# Fitting a nanobody to an HSR domain, swap by swap

The surface this nanobody covers is mostly helical, with hydrophobic side chains interspersed among lysines and arginines. It belongs to an HSR domain-containing protein from Boreoeutheria.

Target sequence: MFSLVQNKKISHEAFLNHFKQNKVEISNTITELFPFLESLRDCSLIMEESYNDSQEAHRNLIPVGKVVYNTLCCLEKNFGRSLLQVLFSRVHLKEYPDLIHLSKQRREKSREPA

Starting nanobody: QVQLVESGGGLVQPGGSLRLSCAASGFTLDDYNMGWFRQDPGKEREFVAALLWLDDSPAYADSVKGRFTISRDNAKNTLYLQMNNPKPEDTAVYYCARSDYVFTVDYENAYDYWGQGTQVTVSS

Structure prediction before any mutation:
């Protein structure tokens, strides 16, 4: 379950920390490089050189999940709304359905100590 | 008992303006991502605009940027879409919708409640 601070709008820093903590899980849901790499390139979130390097890494038998993970590591340096909107876009959620679970927030009062 | 009711649709001249309203009941608008979608007959619903729970910022489809403005009135629990300089291609049924997802704005399947829709017709 994606956990957020209840009844409080989420800061940029909290989103960045959530992204950092879940890069492996995000990478596991992104099972094909298309459209992941193309979406990022077309939205100028990665440059053509980085796109080509990532494609070359996969051609050299680096697994998709590792290529994605390395790409996410680079993206966190310029983390922002554009990245989140592209990552959780309609195009990606149709191709990678399990990714939507990382986008969900539950807004309930916490009344039950565990 | 969640309910969304759109209103304010109708006929508008190109270059004019129209404001759509979406009255919400059964929940507080400010607690969710809220969106406007539109649909031509025989096509999938198209994203128009969203107001993000995250930071109250708007998001717009490229086709409406600079012309449409999404906003809300928390006291009336009502979402708005101000449509300025409408074009004939903006003719559609417009739907208000609610989403429980934080990061996703433009995917219709992330929205769990929908209004009945209101027709907007931009004369040629």
């Amino acid at each position: 379950m994606f956990s957020l601070v209840q009844n409080k709008k989420i800061s940029h820093e909290a989103f960045l920390n959530h992204f950092k903590q879940n890069k492996v899980e995000i990478s596991n849901t992104i099972t094909e490089l298309f459209p992941f790499l193309e979406s990022l390139r077309d939205c100028s979130l990665i440059m053509e050189e980085s796109y080509n390097d990532s494609q070359e890494a996969h051609r050299n038998l680096i697994p998709v999940g590792k290529v994605v993970y390395n790409t996410l590591c680079c993206l966190e340096k310029n983390f922002g709304r554009s990245l989140l909107q592209v990552l959780f876009s309609r195009v990606h959620l149709k191709e990678y359905p399990d990714l939507i679970h990382l986008s969900k927030q539950r807004r309930e009062k916490s009344r039950e100590p565990a | 008992q969640v309910q969304l009711v759109e209103s304010g649709g109708g006929l508008v001249q190109p270059g004019g303006s129209l404001r759509l309203s979406c009255a919400a009941s059964g929940f507080t608008l400010d607690d969710y991502n809220m969106g406007w979608f539109r649909q031509d007959p025989g096509k999938e619903r198209e994203f128009v605009a969203a107001l993000l729970w995250l930071d109250d910022s708007p998001a717009y489809a490229d086709s409406v940027k600079g012309r449409f403005t999404i906003s809300r009135d928390n006291a009336k629990n009502t979402l708005y879409l101000q449509m300025n300089n409408p074009k004939p291609e903006d003719t559609a049924v417009y739907y208000c919708a609610r989403s429980d997802y934080v990061f996703t704005v433009d995917y219709e399947n992330a929205y769990d409640y929908w209004g009945q829709g209101t027709q907007v017709t931009v004369s040629s």

Nothing here has been measured in a lab: the structures and the effects on binding are all computed. Each mutant is compared with the parent sequence, meaning the best design up to that point. Residues are numbered sequentially along each chain, without an antibody numbering scheme, and every swap is in the binder.

## 1. F103I

The binder's F103, in CDR3, nestles among the target's F15, H18, L84, F88 and S103, and its backbone hydrogen-bonds to S103. Swapping it for isoleucine brings a large predicted loss. The mutant cannot be placed reliably on the target, so there are no new contacts to read. Isoleucine is hydrophobic too, which suggests that this pocket also needs the size or flat shape of the ring.

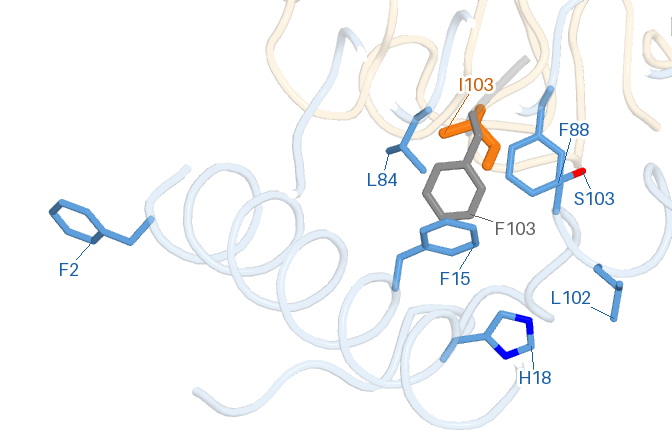
F103I, with the old side chain in gray, the new one in orange, and target residues including F15, H18, L84 and F88 in blue. Here and below, any dashes link polar atoms that lie close in one sampled model; the text follows the consensus of the predictions, so the two can differ.

## 2. F103H

F103H puts a smaller, polar ring where phenylalanine meets the target's F15, H18, L84 and F88. This mutant ranks far lower, and its binding position is uncertain. A ring alone seems insufficient, probably because histidine's nitrogens are costly to bury in such greasy surroundings.

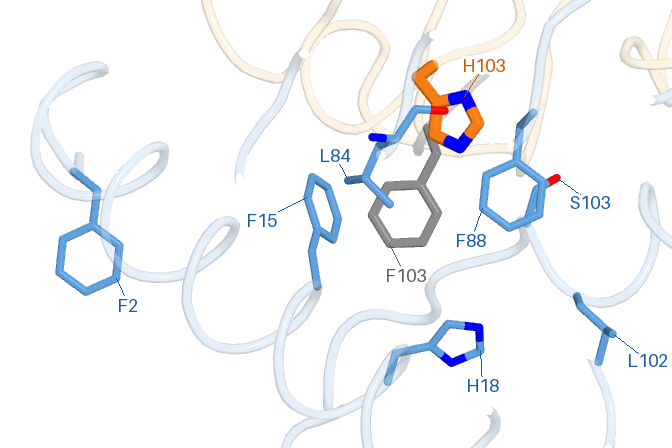
F103H among the target's F15, H18, L84 and F88.

## 3. Y107A

Further along CDR3, Y107 lies against the target's R90, L93 and K94. Y107A trims it to a methyl group, and predicted affinity falls steeply. No dependable complex emerges. The tyrosine likely covers the leucine and the hydrocarbon stems of the two basic residues, a surface alanine is too short to reach.

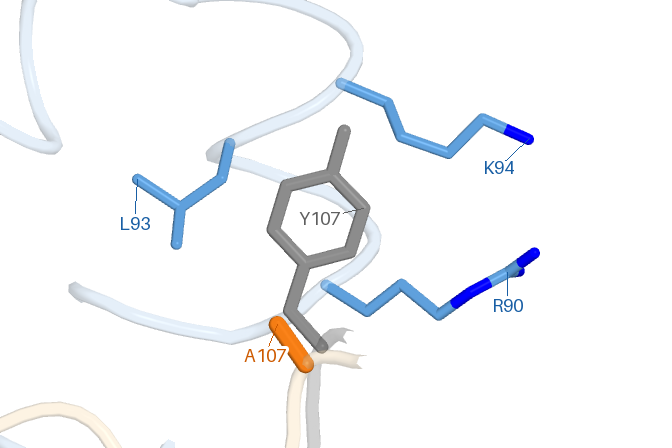
Y107A laid onto the parent's pose, beside the target's R90, L93 and K94.

## 4. D31T

D31T removes a negative charge from a CDR1 residue that only grazes the target's R107. The swap is predicted to be tolerated, with no real gain. T31 makes a backbone hydrogen bond to that arginine, and the binder's D100 picks up a salt bridge to it. These contacts apparently add little, and the parent sequence keeps D31.

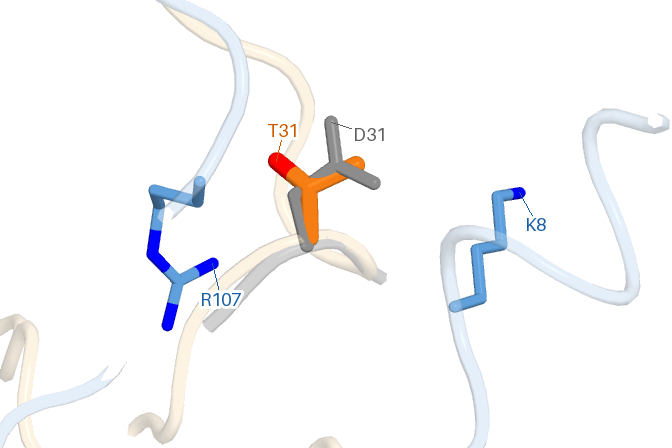
D31T near the target's K8 and R107.

## 5. Y101R

Y101, in CDR3, rests against the target's I100, S103 and K104. With arginine in its place, the nanobody is predicted to bind far worse and has no well-defined pose. Trading a flat ring for a flexible, positive chain may both loosen the packing and repel the target's K104.

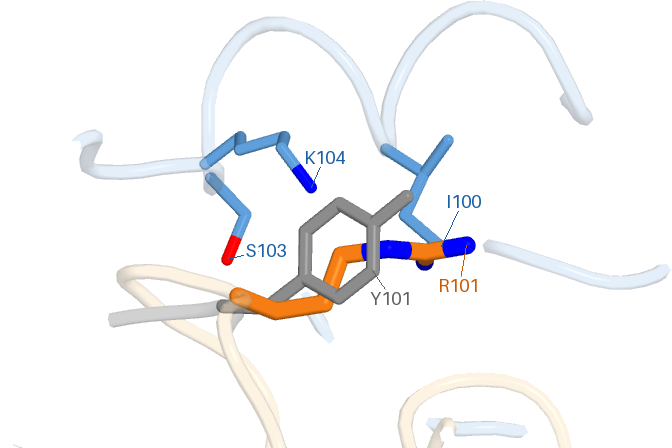
Y101R overlaid on the parent's pose, with the target's I100, S103 and K104.

## 6. D30E + Y101E

This mutant lengthens the binder's D30, which forms a salt bridge with the target's K9, and puts an acid at Y101, next to the target's I100, S103 and K104. The pair is predicted to be severely damaging, and no trustworthy contacts can be assigned. Neither swap is isolated, though the result fits the idea that position 101 prefers a ring to a charged chain of either sign.

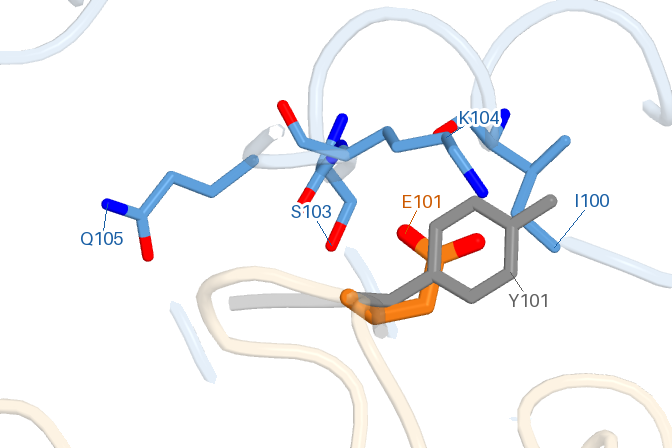
Y101E laid onto the parent's pose, near the target's I100, S103, K104 and Q105.

## 7. L54Y + Y101H

L54Y enlarges a CDR2 residue that touches the target's I10 and F15, while Y101H shrinks the ring beside the target's I100, S103 and K104. Together they give a predicted gain, and this mutant becomes the parent sequence.

Y54 keeps the leucine's partners, reaches the target's R81, and hydrogen-bonds to Q85 and, backbone to backbone, to K9. H101 preserves the tyrosine's packing and adds hydrogen bonds to the target's S103 and the backbone of I100. Elsewhere in the binder, Y107 gains contact with the target's I100, while F103 and T104 lose backbone hydrogen bonds to its S103. Both new rings combine packing with polar contacts, so either or both could be responsible.

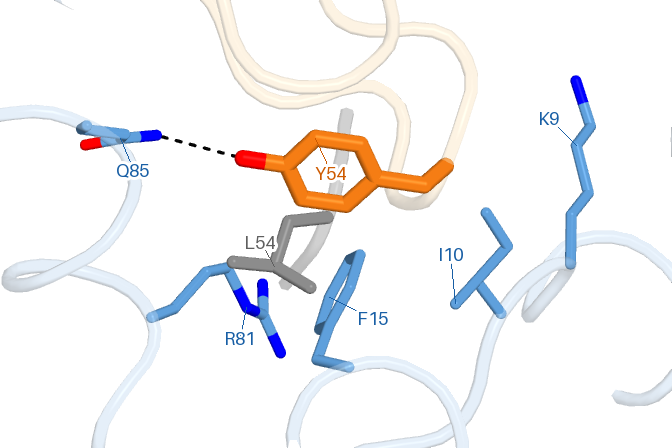
L54Y with the target's K9, I10, F15, R81 and Q85.

## 8. D100P

The binder's D100 leans on the target's K104 and forms a salt bridge with it. Proline here leaves predicted affinity about level, so the swap is not carried forward. P100 still touches the lysine but cannot pair with its charge. Perhaps that salt bridge is worth little, or a stiffer loop makes up for its loss.

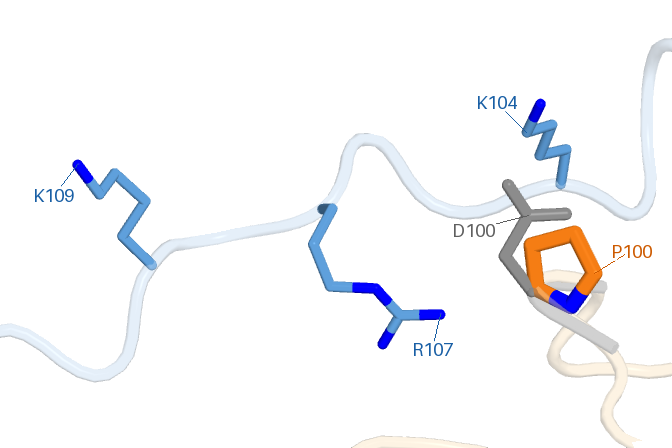
D100P beside the target's K104, R107 and K109.

## 9. F103P

F103P puts proline in place of the ring held by the target's F15, H18, L84, F88 and S103. The predicted loss is large, and the complex no longer takes a clear shape. Proline probably leaves the pocket mostly empty, and it may also distort the CDR3 backbone.

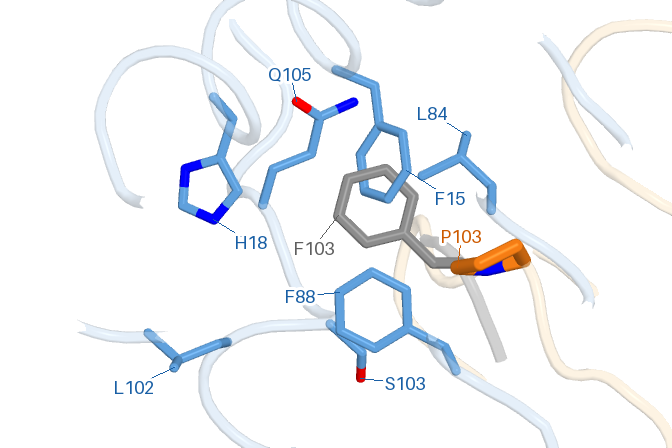
F103P among the target's F15, H18, L84, F88 and S103.

## 10. V102D

In the current parent sequence, V102 touches the target's I10 and Q105 and shares a backbone hydrogen bond with S103. V102D introduces a charge at similar size. The mutant ranks higher and takes over as the parent sequence.

D102 keeps the backbone bond, contacts the target's F15 and forms a salt bridge with its R107. The binder's F103 gains contact with the target's K104, while its D30 and W53 give up contacts around the target's K9 and I10. An acid plausibly suits this positively charged stretch, although the wider shifts may contribute too.

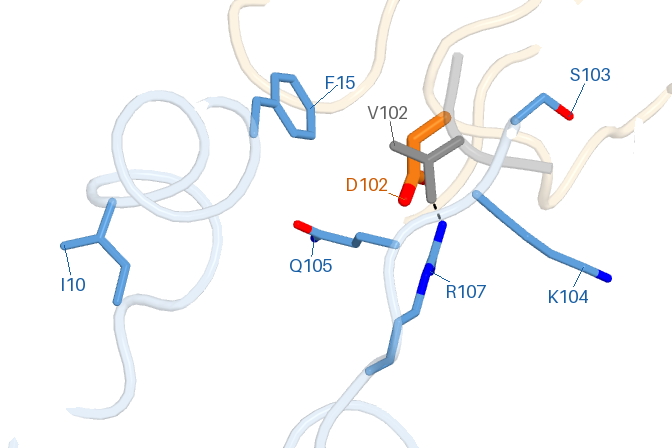
V102D with the target's I10, F15, S103, Q105 and R107.

## 11. F103Y + D106P

F103Y adds a hydroxyl to the ring surrounded by the target's F15, H18, L84 and F88. D106P replaces an aspartate that touches the target's R90 and hydrogen-bonds to its backbone. Predicted affinity falls sharply, leaving no reliable picture of the interface. The hydroxyl may not fit the pocket, or proline may cost a useful bond and bend the loop. This mutant cannot separate the two.

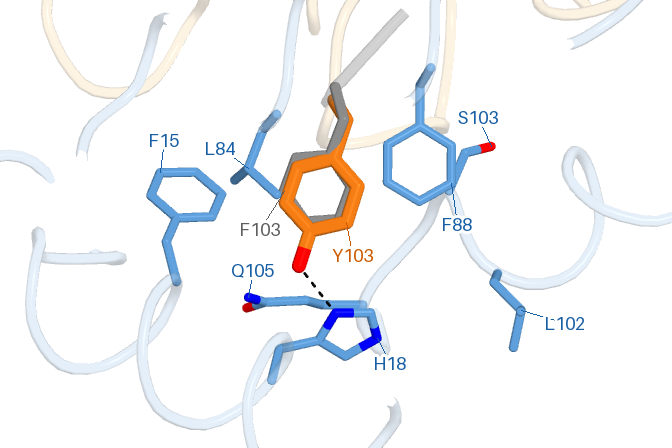
F103Y surrounded by the target's F15, H18, L84 and F88.

## 12. D100E + N109W

The binder's D100 now has a salt bridge to the target's K104 and a backbone hydrogen bond to its R107, while the binder's N109 just brushes the target's I100. Enlarging both is predicted to be very damaging, and the nanobody's placement becomes uncertain. Since position 100 tolerates proline, crowding by tryptophan is a reasonable suspect, but neither swap is tested alone.

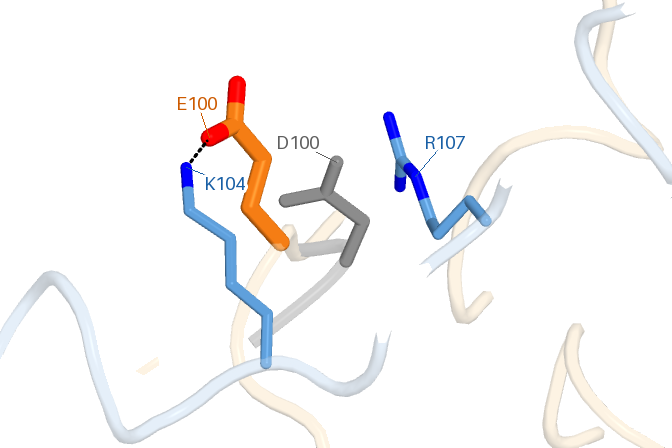
D100E next to the target's K104 and R107.

## 13. D106H + Y107E

D106H changes the residue bonded to the backbone of the target's R90, and Y107E replaces the ring lying across the target's R90, L93, K94 and I100. The mutant is predicted to bind much worse, with no credible pose to inspect. As with Y107A, losing the ring may be the problem, despite the positive charges available to glutamate. The histidine could share the blame.

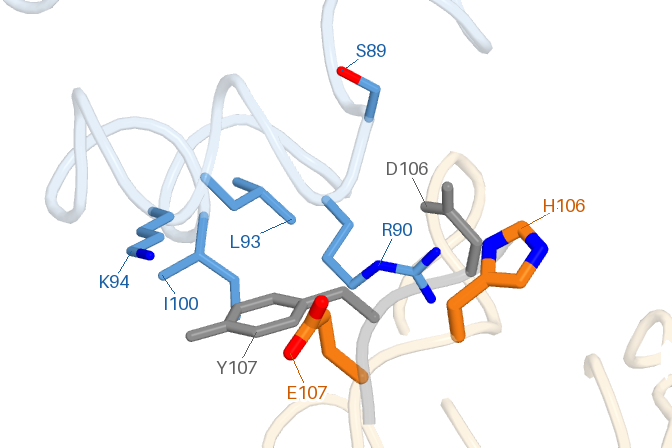
D106H + Y107E near the target's S89, R90, L93, K94 and I100.

## 14. T104L

The binder's T104 hydrogen-bonds to the backbone of the target's F88 and touches L93. Swapping in leucine produces a heavy predicted loss. The new contacts cannot be established, but leucine has no hydroxyl for that bond and may be too bulky for the space.

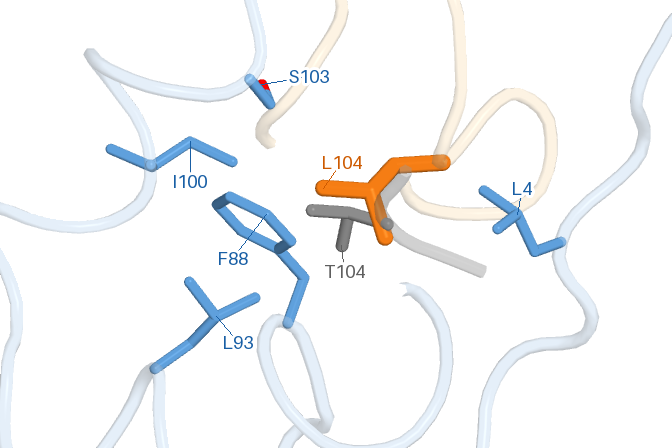
T104L with the target's F88, L93, I100 and S103.

## 15. D55Y

D55, in CDR2, forms a salt bridge with the target's R81. The tyrosine mutant ranks about the same, so D55 stays. Y55 lies against the arginine and hydrogen-bonds to its backbone, and the framework's E44 gains a salt bridge with the target's K94. Meanwhile, the binder's Y54 loses the target's R81 and Q85, and its F103 loses the target's K104. These changes may simply cancel.

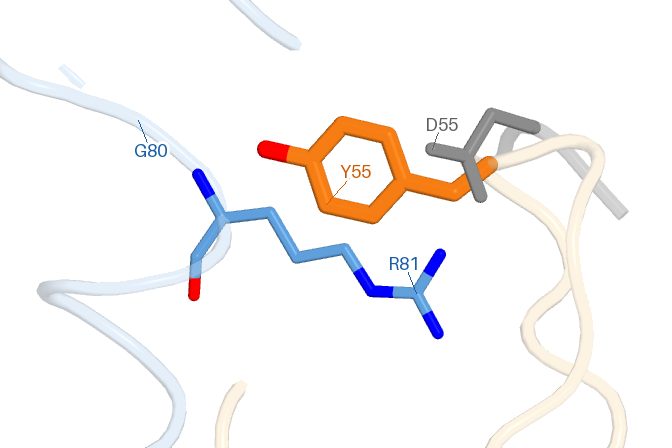
D55Y beside the target's G80 and R81.

## 16. Y32T

Y32T shortens a CDR1 residue that makes only glancing contact with the target's E112. Predicted binding is essentially unchanged, and the parent sequence stands. T32 has no lasting contact with the target, and the binder's D100 loses its salt bridge to the target's K104, which the binder's F103 also stops touching. Position 32 appears peripheral.

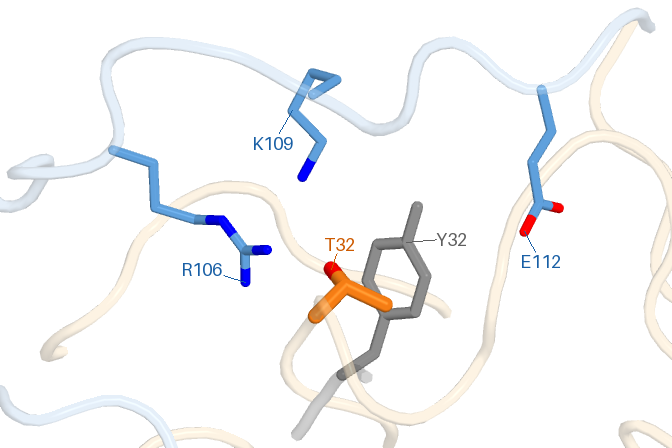
Y32T near the target's R106, K109 and E112.

## 17. L52W

L52, in CDR2, scarcely reaches the target's Q85. Replacing it with tryptophan is predicted to be advantageous, and the swap is kept. W52 settles against that glutamine, while the binder's T104 and D106 gain packing against the target's F88 and S89, respectively. The larger ring probably fills a gap that leucine leaves open.

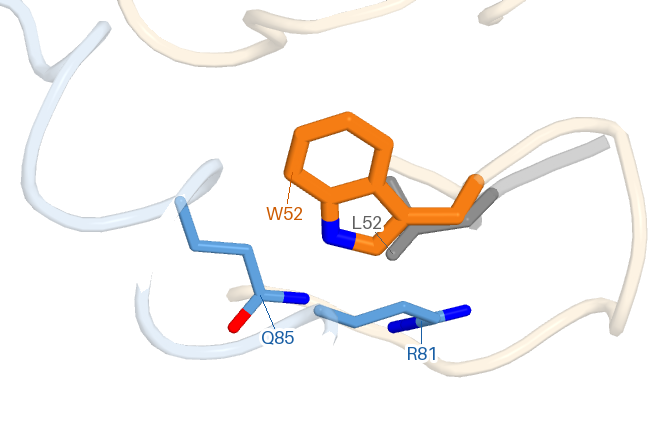
L52W with the target's R81 and Q85.

## What this target wants from a binder

The best design carries L52W + L54Y + Y101H + V102D. It ranks far higher than the starting nanobody, and its interface is predicted with confidence.

Final sequence: QVQLVESGGGLVQPGGSLRLSCAASGFTLDDYNMGWFRQDPGKEREFVAALWWYDDSPAYADSVKGRFTISRDNAKNTLYLQMNNPKPEDTAVYYCARSDHDFTVDYENAYDYWGQGTQVTVSS

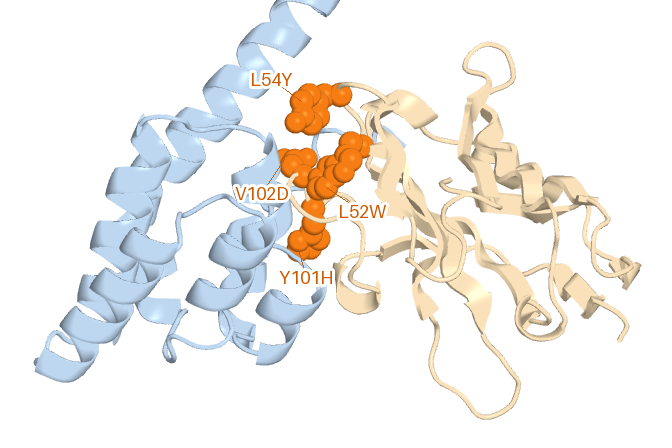
The whole final complex, with the target in pale blue, the binder in pale orange and the side chains of L52W, L54Y, Y101H and V102D as orange spheres.

The predictions favor an interface carried by CDR3. Its anchor is F103, in the pocket formed by the target's F15, H18, L84 and F88, where isoleucine, histidine and proline each bring a large predicted loss. Next to it, they favor the small, hydrogen-bonding T104 against the target's backbone, and the broad ring of Y107 across the target's R90, L93 and K94. The binder's D106 and E108 also engage the target's R90, though their individual worth is untested.

Around that core, the favored residues are an uncharged ring at binder position 101 and an aspartate at 102. The salt bridge from D102 to the target's R107 is absent from the final complex, so the reason for that preference remains uncertain. In CDR2, the predictions favor tryptophan at 52, facing the target's Q85. Tyrosine at 54, over the target's F15 and R81, is supported only in combination with H101.

The swaps to avoid are those that reshape F103, put a bulky hydrophobic residue at 104, strip the ring from 107 or place a charged chain at 101. The pairs F103Y + D106P and D100E + N109W are also disfavored. Binder positions 31, 32, 55 and 100 each accept a swap with little predicted effect, a reminder that gaining or losing a salt bridge in a modelled structure need not change how a design ranks.